The site on this DUF2267 domain-containing protein from Pseudonocardiaceae poses a mixed chemical problem: a binder must cover a tryptophan and nearby nonpolar groups while satisfying the acids, amides and loop backbone around them. Every structure and binding effect described here is computed rather than measured.

Target sequence: MQEHEIVSAVKQTSGLESDDHAKDATQATLWVLGQRLAGGEPGDVASQLPAGVAEALPTIGEGETFGVEEFYRRVADQEGRGCTQDGAREHARAVVAALKAGISEGEFADLEAQLPNGYGDLLATGPVTEHR

Starting binder, an 84-residue miniprotein: SNYLSSEEVEELEEELEEFEEESKNNPINGAALRYILKRIEELDAEDALRLLERLYEFFEEQGPYFFQRVVAVEMRKIRARAAQ

The predicted pose of the binder on its target:
């Protein structure tokens, strides 16, 4: 998956207009995912991502335990640019949607399996109602 | 509980120097950075902020800018801890 493909998908889904901002949101989301996830799953996903964003995801050791609202708060903090928690939710969901479309089904399913049920809002595990 | 000894701080400084040197010619090893940041959290605030300021300046010069922000968030975490 190429960087411009992720950036374009994130901009389209989130409404962000800046390539640099979309990349920052992508990296912030991946960094916080790496805080929540454990084991080798982040590294496996990172191997399917372009170098400019892949670096944010790998981790070692055990993940931290926190719910999806704290996930969004951490993404807002990491992204900066005055991003609110609600804005971070939109950005993070756009990033996850881009990952789902761009990485193998098996790797996305493994990532999905690492997250507790409360993360359904992030993962859009139900029917996606996005219309183009 | 207890912060790292002076000898352990020196060892962490050497690990940080090695990380910085590797990062000049290679993609950032995010897992290594996470490990270093976790070790820095075991330092008292003065030593932690000193090392974080060093990392901040490293990423400011070398990039990527995203990791400079990672360090900035960590600095806020340490300052908040010290205020408690």
């Amino acid at each position: 998956m190429q960087e411009h493909e992720i950036v374009s998908a994130v901009k389209q889904t989130s409404g962000l207009e800046s390539d640099d901002h979309a990349k920052d949101a992508t990296q912030a989301t991946l960094w916080v995912l790496g805080q929540r996830l454990a084991g080798g799953e982040p590294g496996d996903v990172a191997s399917q991502l372009p170098a400019g964003v892949a670096e944010a995801l790998p981790t070692i050791g055990e993940g931290e335990t926190f719910g999806v609202e704290e996930f969004y708060r951490r993404v807002a903090d990491q992204e900066g640019r005055g991003c609110t928690q609600d804005g971070a939710r939109e950005h993070a969901r756009a990033v996850v949607a881009a990952l789902k479309a761009g990485i193998s089904e098996g790797e996305f399913a493994d990532l999905e399996a690492q997250l507790p049920n409360g993360y359904g809002d992030l993962l859009a595990t139900g029917p996606v109602t996005e219309h183009r | 509980s207890n912060y790292l000894s002076s000898e352990e701080v020196e060892e962490l400084e050497e690990e940080l120097e090695e990380f910085e040197e590797e990062s000049k010619n290679n993609p950032i090893n995010g897992a290594a950075l996470r490990y270093i940041l976790k070790r820095i959290e075991e330092l008292d605030a003065e030593d932690a902020l000193r090392l974080l300021e060093r990392l901040y300046e490293f990423f400011e010069e070398q990039g990527p800018y995203f990791f400079q922000r990672v360090v900035a968030v960590e600095m806020r975490k340490i300052r908040a801890r010290a205020a408690q």

Changed residues always belong to the binder, and the partners they touch belong to the target. Each step is compared with the running best, initially the starting binder.

Step 1 combines Ile28→Thr and Phe66→Ser. Loop residue Ile28 grazes target Glu55, while Phe66, on helix 4, packs against Gln27, Ala28, Trp31, Ala56 and Gln78. The variant is far inferior by the score. Thr28 still grazes Glu55, but Ser66 reaches only Gln27, so lost packing is the likely cost.

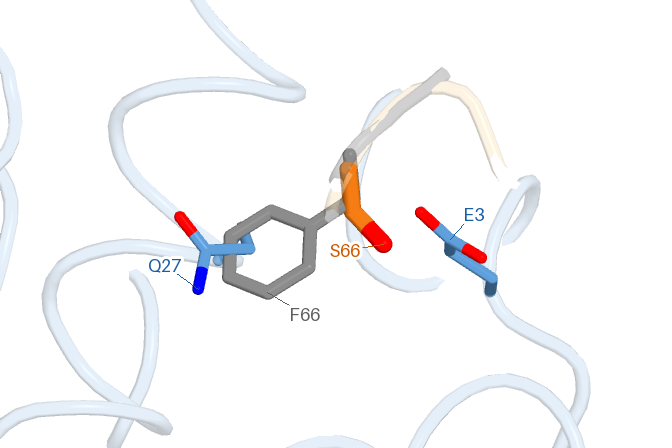
Phe66→Ser near target Glu3 and Gln27, with the old binder overlaid on the new pose; old side chains are gray, new ones orange and target residues blue. Each close-up shows one of several predicted models, with close polar atoms joined by dashes; the text counts only contacts that most of the models share.

Step 2 makes Gly30→Tyr and Leu33→Tyr on helix 2. Gly30 lightly touches target Trp31, Glu55 and Pro58, and Leu33 rests on Trp31. By the score, the result is far inferior. No reliable binding pose emerges, perhaps because the rings crowd a closely fitting surface.

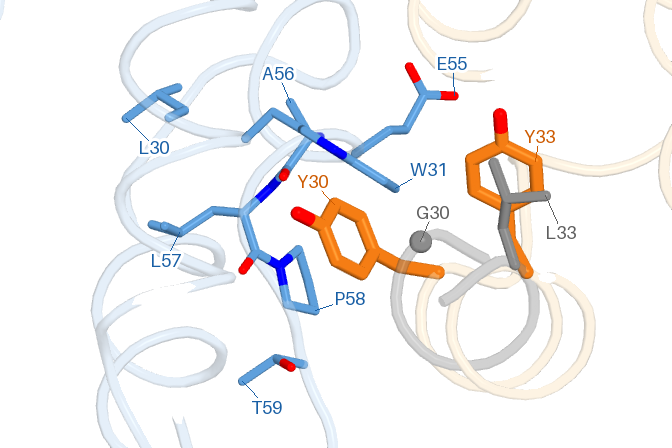
Gly30→Tyr and Leu33→Tyr overlaid on the earlier pose, near target Trp31, Glu55 and Pro58.

Step 3 pairs Arg34→Asp with Phe66→Tyr, at the ring covering target Trp31 and its neighbors. Arg34 hydrogen-bonds to the backbone of Trp31, Ala56 and Pro58. This pair is also far inferior, and its placement is uncertain. Aspartate cannot donate those bonds and may be repelled by the acidic surface, though Tyr66 could share the blame.

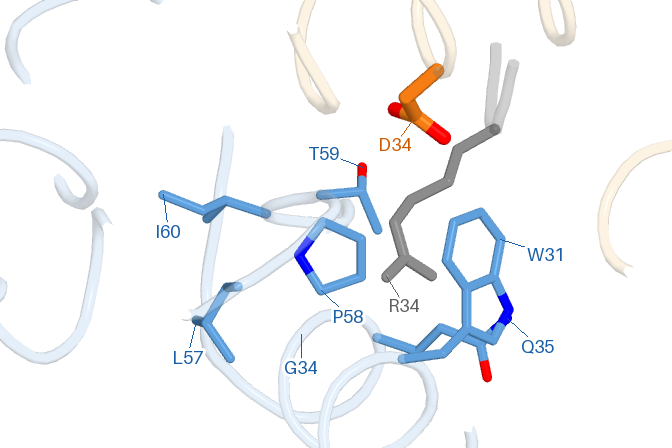
Arg34→Asp near target Trp31, Gly34 and Pro58.

Step 4 introduces Pro27→Arg, Ile28→Val and Ala31→Ser. The first two residues touch target Glu55, and Ala31 packs on Pro58. The score is essentially unchanged, and the starting binder stays. Arg27 forms a salt bridge with Glu55 and Ser31 bonds to the Thr59 backbone, but binder Leu33 loses Trp31, so gains and losses may cancel.

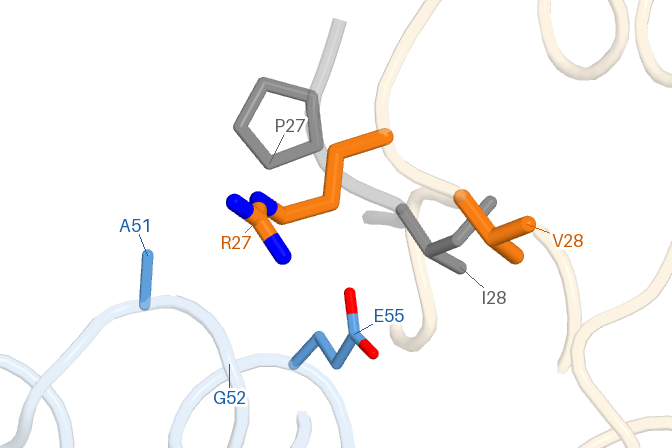
Pro27→Arg and Ile28→Val beside target Ala51 and Glu55.

Step 5 makes Gly30→Ser, Ile40→Ala and Pro64→Arg. Only Gly30 touches the target, and faintly, at Trp31, Glu55 and Pro58. The variant is far superior by the score and becomes the running best with all three changes. Ser30 packs on Pro58, Arg64 pairs with Glu55, and binder Arg34 gains a salt bridge to Glu62; Ala40 has no steady partner. A closer fit and complementary charge plausibly contribute, though neither is isolated.

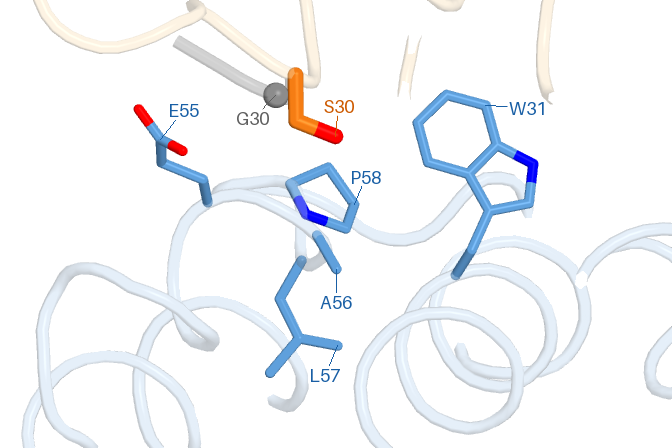
Gly30→Ser among target Trp31, Glu55 and Pro58.

Step 6 tests Phe66→Tyr, Arg69→Glu and Arg76→Lys. Phe66 covers target Gln27, Ala28 and Trp31; Arg69 bonds to the Gln78 backbone and packs on Glu79; Arg76 brushes Asp77. The score rates this far inferior. The binder adopts a different pose, with Tyr66 bonding to Gln35 and Glu69 pairing with target Arg73. Reversing a charge beside the target's acids may disfavor the original placement.

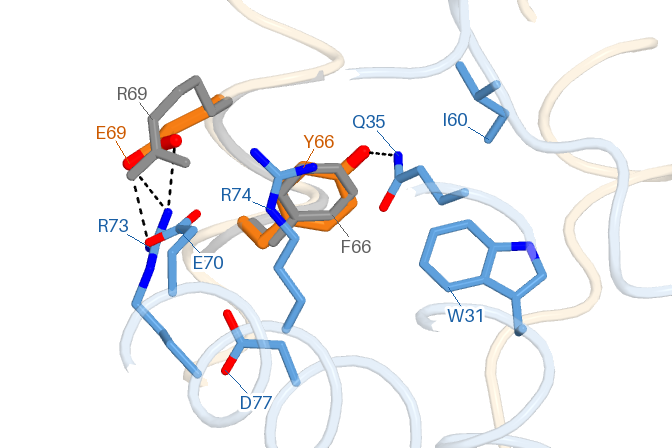
Phe66→Tyr and Arg69→Glu near target Trp31, Gln35 and Arg73, with the old binder overlaid on the new pose.

In step 7, Arg69→Ala alters the partner of target Gln78 and Glu79, and Val70→Leu a residue lying against Trp31. The outcome is far inferior, with no dependable pose. Alanine cannot supply arginine's hydrogen bond, and leucine may be too large beside the indole.

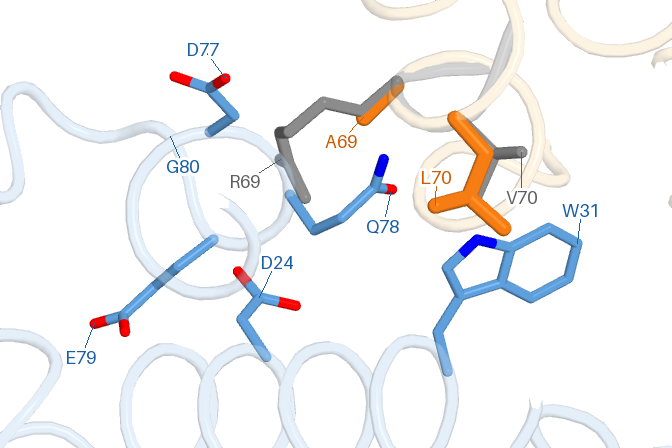
Arg69→Ala and Val70→Leu overlaid on the earlier pose, near target Trp31, Gln78 and Glu79.

Step 8 applies Phe66→Ser, Phe67→Arg and Val70→Tyr. All three old residues pack on target Trp31, and Phe67 also meets Glu55. By the score the variant is far inferior, and the complex is not confidently placed. Replacing so much of the tryptophan's nonpolar cover at once is a likely cause.

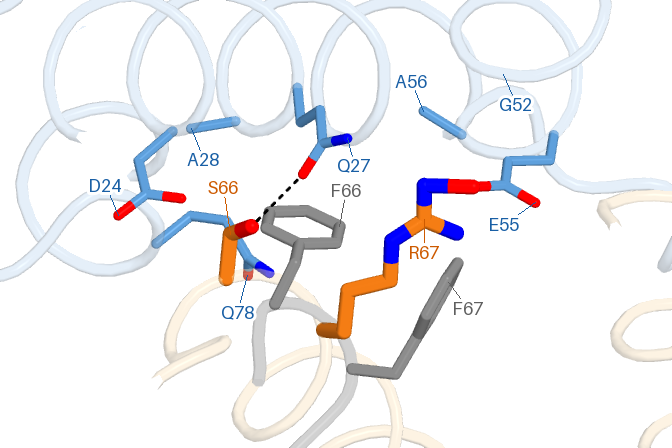
Phe66→Ser and Phe67→Arg near target Gln27, Glu55 and Ala56.

Step 9 makes Ile28→Ala, Arg34→Asn and Phe66→Trp. Ile28 bonds through its backbone to target Glu55, Arg34 engages Glu62 and the Trp31 and Ala56 backbone, and Phe66 covers Gln27, Ala28 and Trp31. The combination proves far inferior. Trp66 packs broadly, but Ala28 disengages, Asn34 only packs, and binder Arg64 and Arg69 lose their polar links. That eroded network probably outweighs the larger ring's coverage.

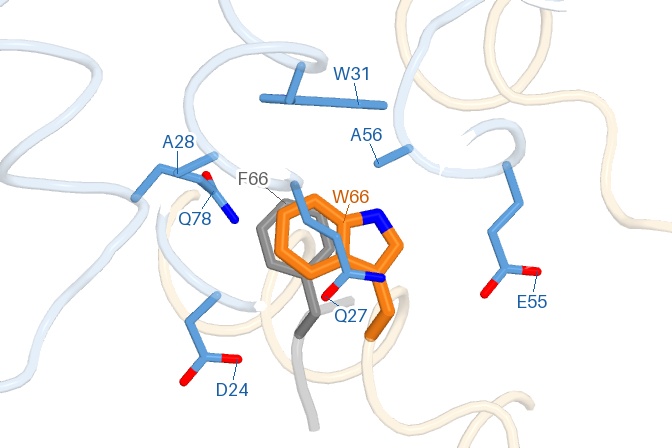
Phe66→Trp among target Gln27, Trp31, Ala56 and Gln78.

Step 10 combines Lys38→Arg, at a salt bridge to target Glu62, with Arg69→Tyr, at the contact with Gln78 and Glu79. The score is far inferior, and no trustworthy pose results. Because position 38 keeps its charge, losing Arg69 is the likelier cause.

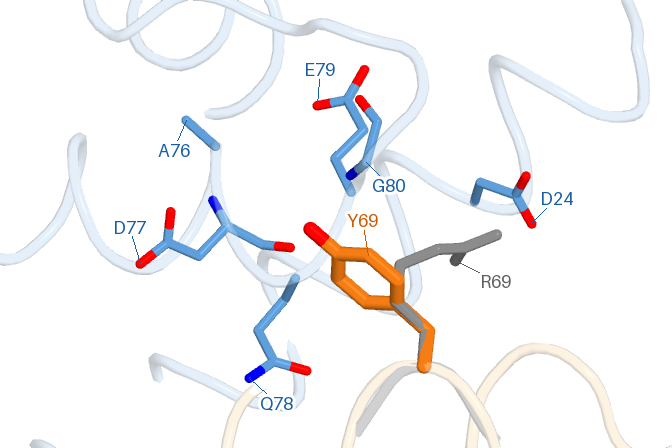
Arg69→Tyr overlaid on the earlier pose, near target Asp24, Gln78 and Glu79.

Step 11 introduces Ser30→Lys, Leu33→Met and Lys38→Gly, whose old side chains meet target Pro58, Trp31 and Glu62, respectively. This variant is far inferior by the score. Lys30 bonds to the Leu57 backbone, but Met33 and Gly38 have no steady partners, and binder Ile28 and Arg64 release Glu55. These losses probably dominate, and glycine may also loosen helix 2.

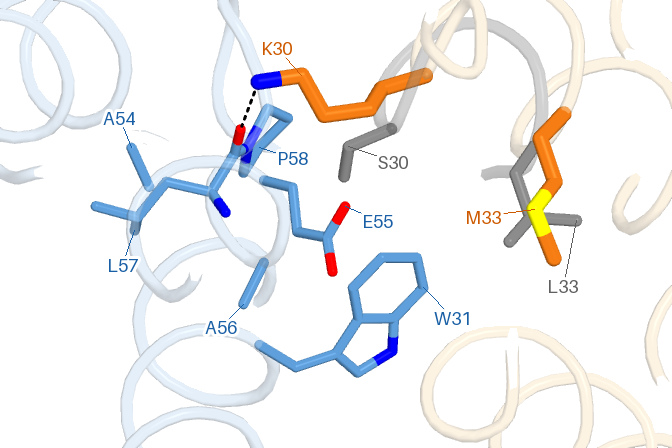
Ser30→Lys and Leu33→Met near target Trp31, Leu57 and Pro58.

Step 12 makes Arg34→Tyr and Val70→Ala. Both old residues pack on target Trp31, and Arg34 also holds backbone hydrogen bonds and a salt bridge to Glu62. The pair is superior by the score, and both changes enter the running best. Tyr34 packs on Trp31 and Gln35 and hydrogen-bonds to Glu64, while Ala70 retains Trp31. Binder Ser30 now meets Trp31 and the Phe66 backbone bonds to Gln78, suggesting closer seating.

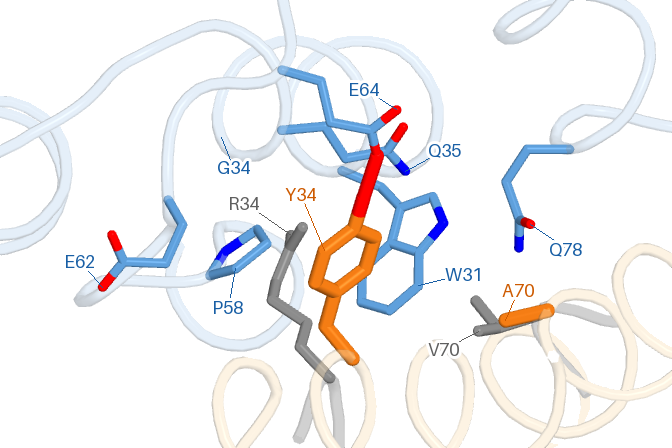
Arg34→Tyr and Val70→Ala around target Trp31, Gln35 and Glu64.

Step 13 applies Pro27→Arg and Ala31→Ser, where proline skims target Glu55 and alanine packs on Ile60. The score is about level, so neither is kept. Arg27 packs on Ala51 and Glu55, and Ser31 hydrogen-bonds to Thr59. These new contacts may merely replace interactions with water.

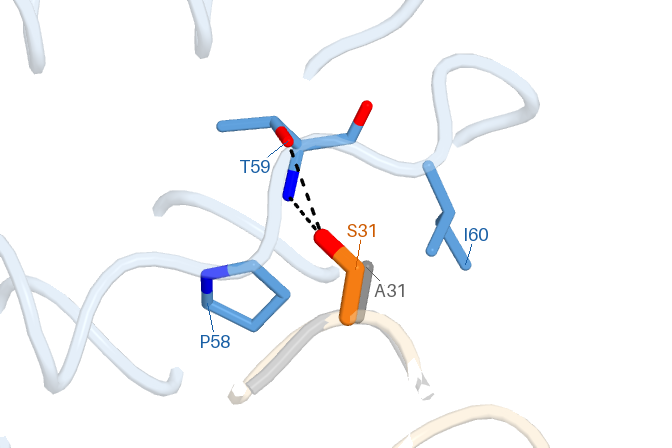
Ala31→Ser beside target Pro58, Thr59 and Ile60.

Step 14 pairs Phe66→Tyr with Val73→Gln. Phe66 spans target Gln27, Ala28, Trp31, Ala56 and Gln78, and Val73 rests on Asp77. The result is far inferior by the score. Gln73 keeps Asp77, whereas Tyr66 bonds to the Gln27 backbone but loses Ala28, Trp31 and Gln78. The added hydroxyl may displace the ring and its neighbors, since binder Arg69 also loses its bond to Gln78.

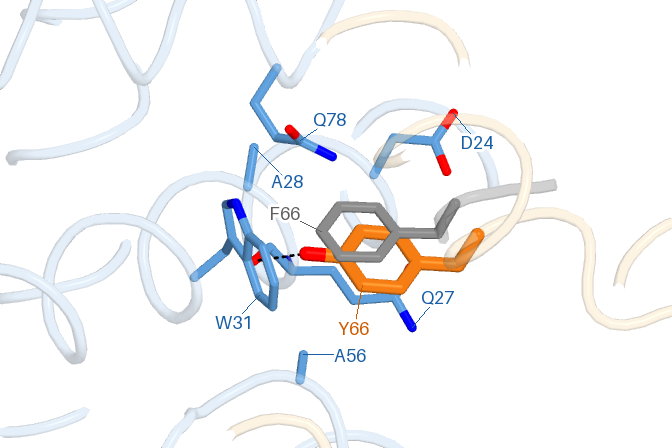
Phe66→Tyr near target Gln27, Trp31 and Ala56.

Step 15 makes Tyr34→Phe and Phe66→Met. Both old rings touch target Trp31, and Tyr34 hydrogen-bonds to Glu64. By the score, the variant is inferior. Phe34 keeps Trp31 and Gln35 but lacks the hydroxyl for Glu64, and Met66 packs only on Gln27 and Ala56. Either loss could account for the decline.

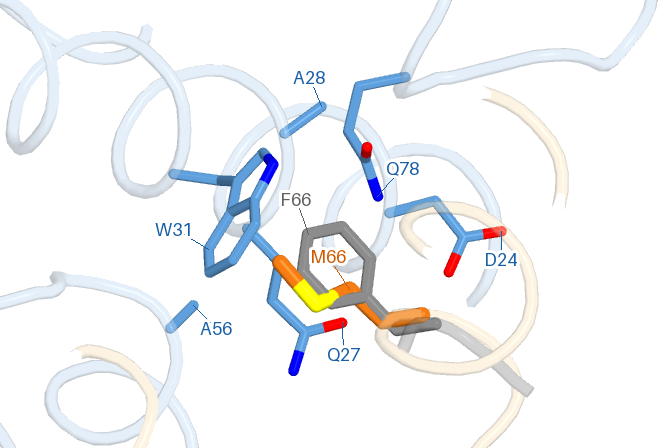
Phe66→Met near target Gln27, Ala56 and Gln78.

Step 16 combines Pro27→Arg, Ser30→Gly and Ala70→Val. Pro27 skims target Glu55, Ala70 touches Trp31, and Ser30 packs on Trp31 and Pro58 while bonding to the Glu55 and Leu57 backbone. The score is inferior. Arg27 and Gly30 make only glancing contacts, and Val70 keeps Trp31. As Arg27 was tolerated earlier, the missing serine bonds or the bulkier valine more likely explain this.

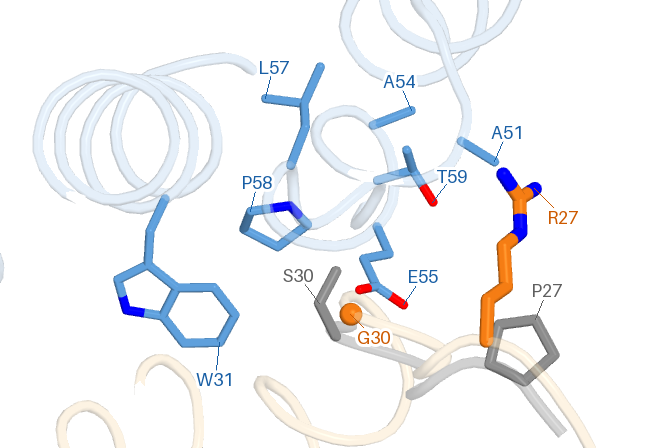
Ser30→Gly and Pro27→Arg near target Glu55, Leu57 and Pro58.

Step 17 tests Ile28→Arg, Lys38→Arg and Arg64→Lys. Ile28 packs on target Glu55 and bonds to it through the backbone, while Lys38 and Arg64 form salt bridges to Glu64 and Glu55, respectively. This set is inferior by the score. Both bridges survive, but Arg28 has no steady contact, making it the likeliest source of the loss.

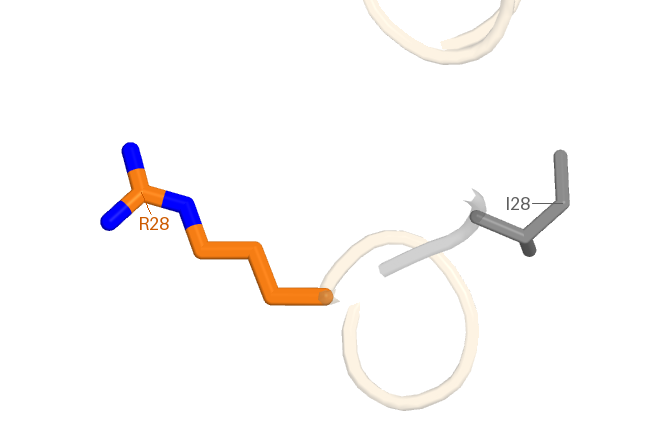
Ile28→Arg with the old binder overlaid on the new pose, and no target residue near enough to draw.

Step 18 makes Pro27→Leu, at the slight contact with target Glu55, and Phe66→Gln, in the patch around Gln27 and Trp31. The score barely moves, and the running best stands. Leu27 packs on Glu55, Gln66 retains only Gln27 and the backbone bond to Gln78, and binder Tyr35 gains Ile60 and Gly61. Compensation is possible, but the contacts do not clearly explain this tolerance.

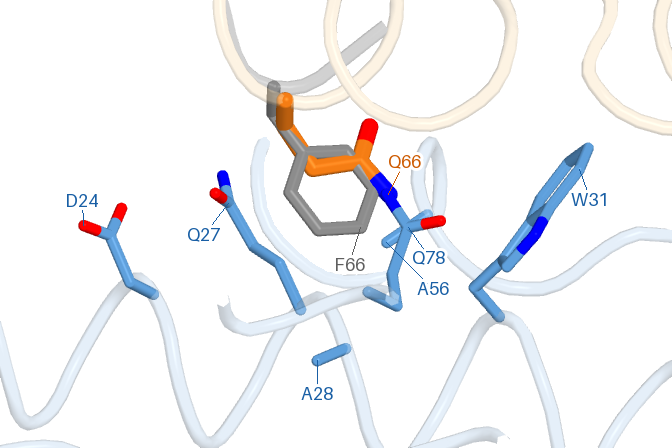
Phe66→Gln near target Gln27, Trp31 and Gln78.

The best design overall comes from step 12 and carries Gly30→Ser, Arg34→Tyr, Ile40→Ala, Pro64→Arg and Val70→Ala. It is far superior to the start by the score, with a confidently predicted interface.

Final binder: SNYLSSEEVEELEEELEEFEEESKNNPINSAALYYILKRAEELDAEDALRLLERLYEFFEEQGRYFFQRAVAVEMRKIRARAAQ

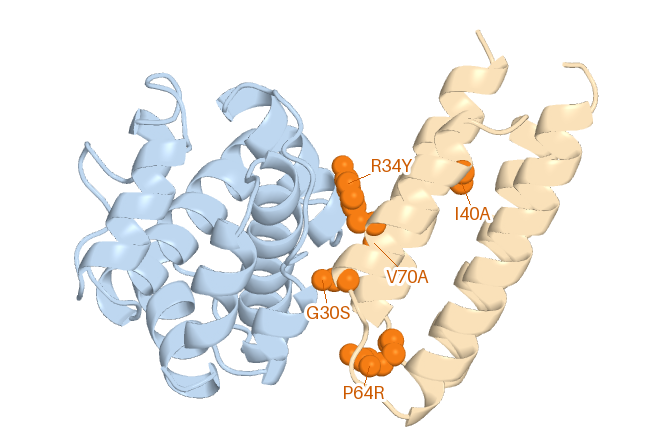
The final complex, with the target pale blue, the binder pale orange and side chains that differ from the start as orange spheres.

The predictions favor a binder that encloses target Trp31, using Leu33, Tyr34, Leu37, Phe66 and a small residue at position 70. Binder position 30 suits a small hydrogen-bond donor facing the target backbone at Glu55 and Leu57, and position 34 suits a side chain that both packs and donates a hydrogen bond. Around this center, the favored design places Ile28 and Phe67 against target Glu55 and matches the acids with positive charges: Lys38 to Glu64, Arg64 to Glu55, and Arg69 to Asp24, with a further bond to the Gln78 backbone.

Because changes came in groups, individual preferences remain inferences. Phenylalanine is the best-supported choice at binder position 66, although glutamine is tolerated alongside Leu27. The predictions argue against replacing Arg69, adding bulk at positions 30 or 70, placing an acid at 34, or putting serine or tyrosine at 66. Extra polar contacts from positions 27 and 31 bring no evident gain in predicted binding.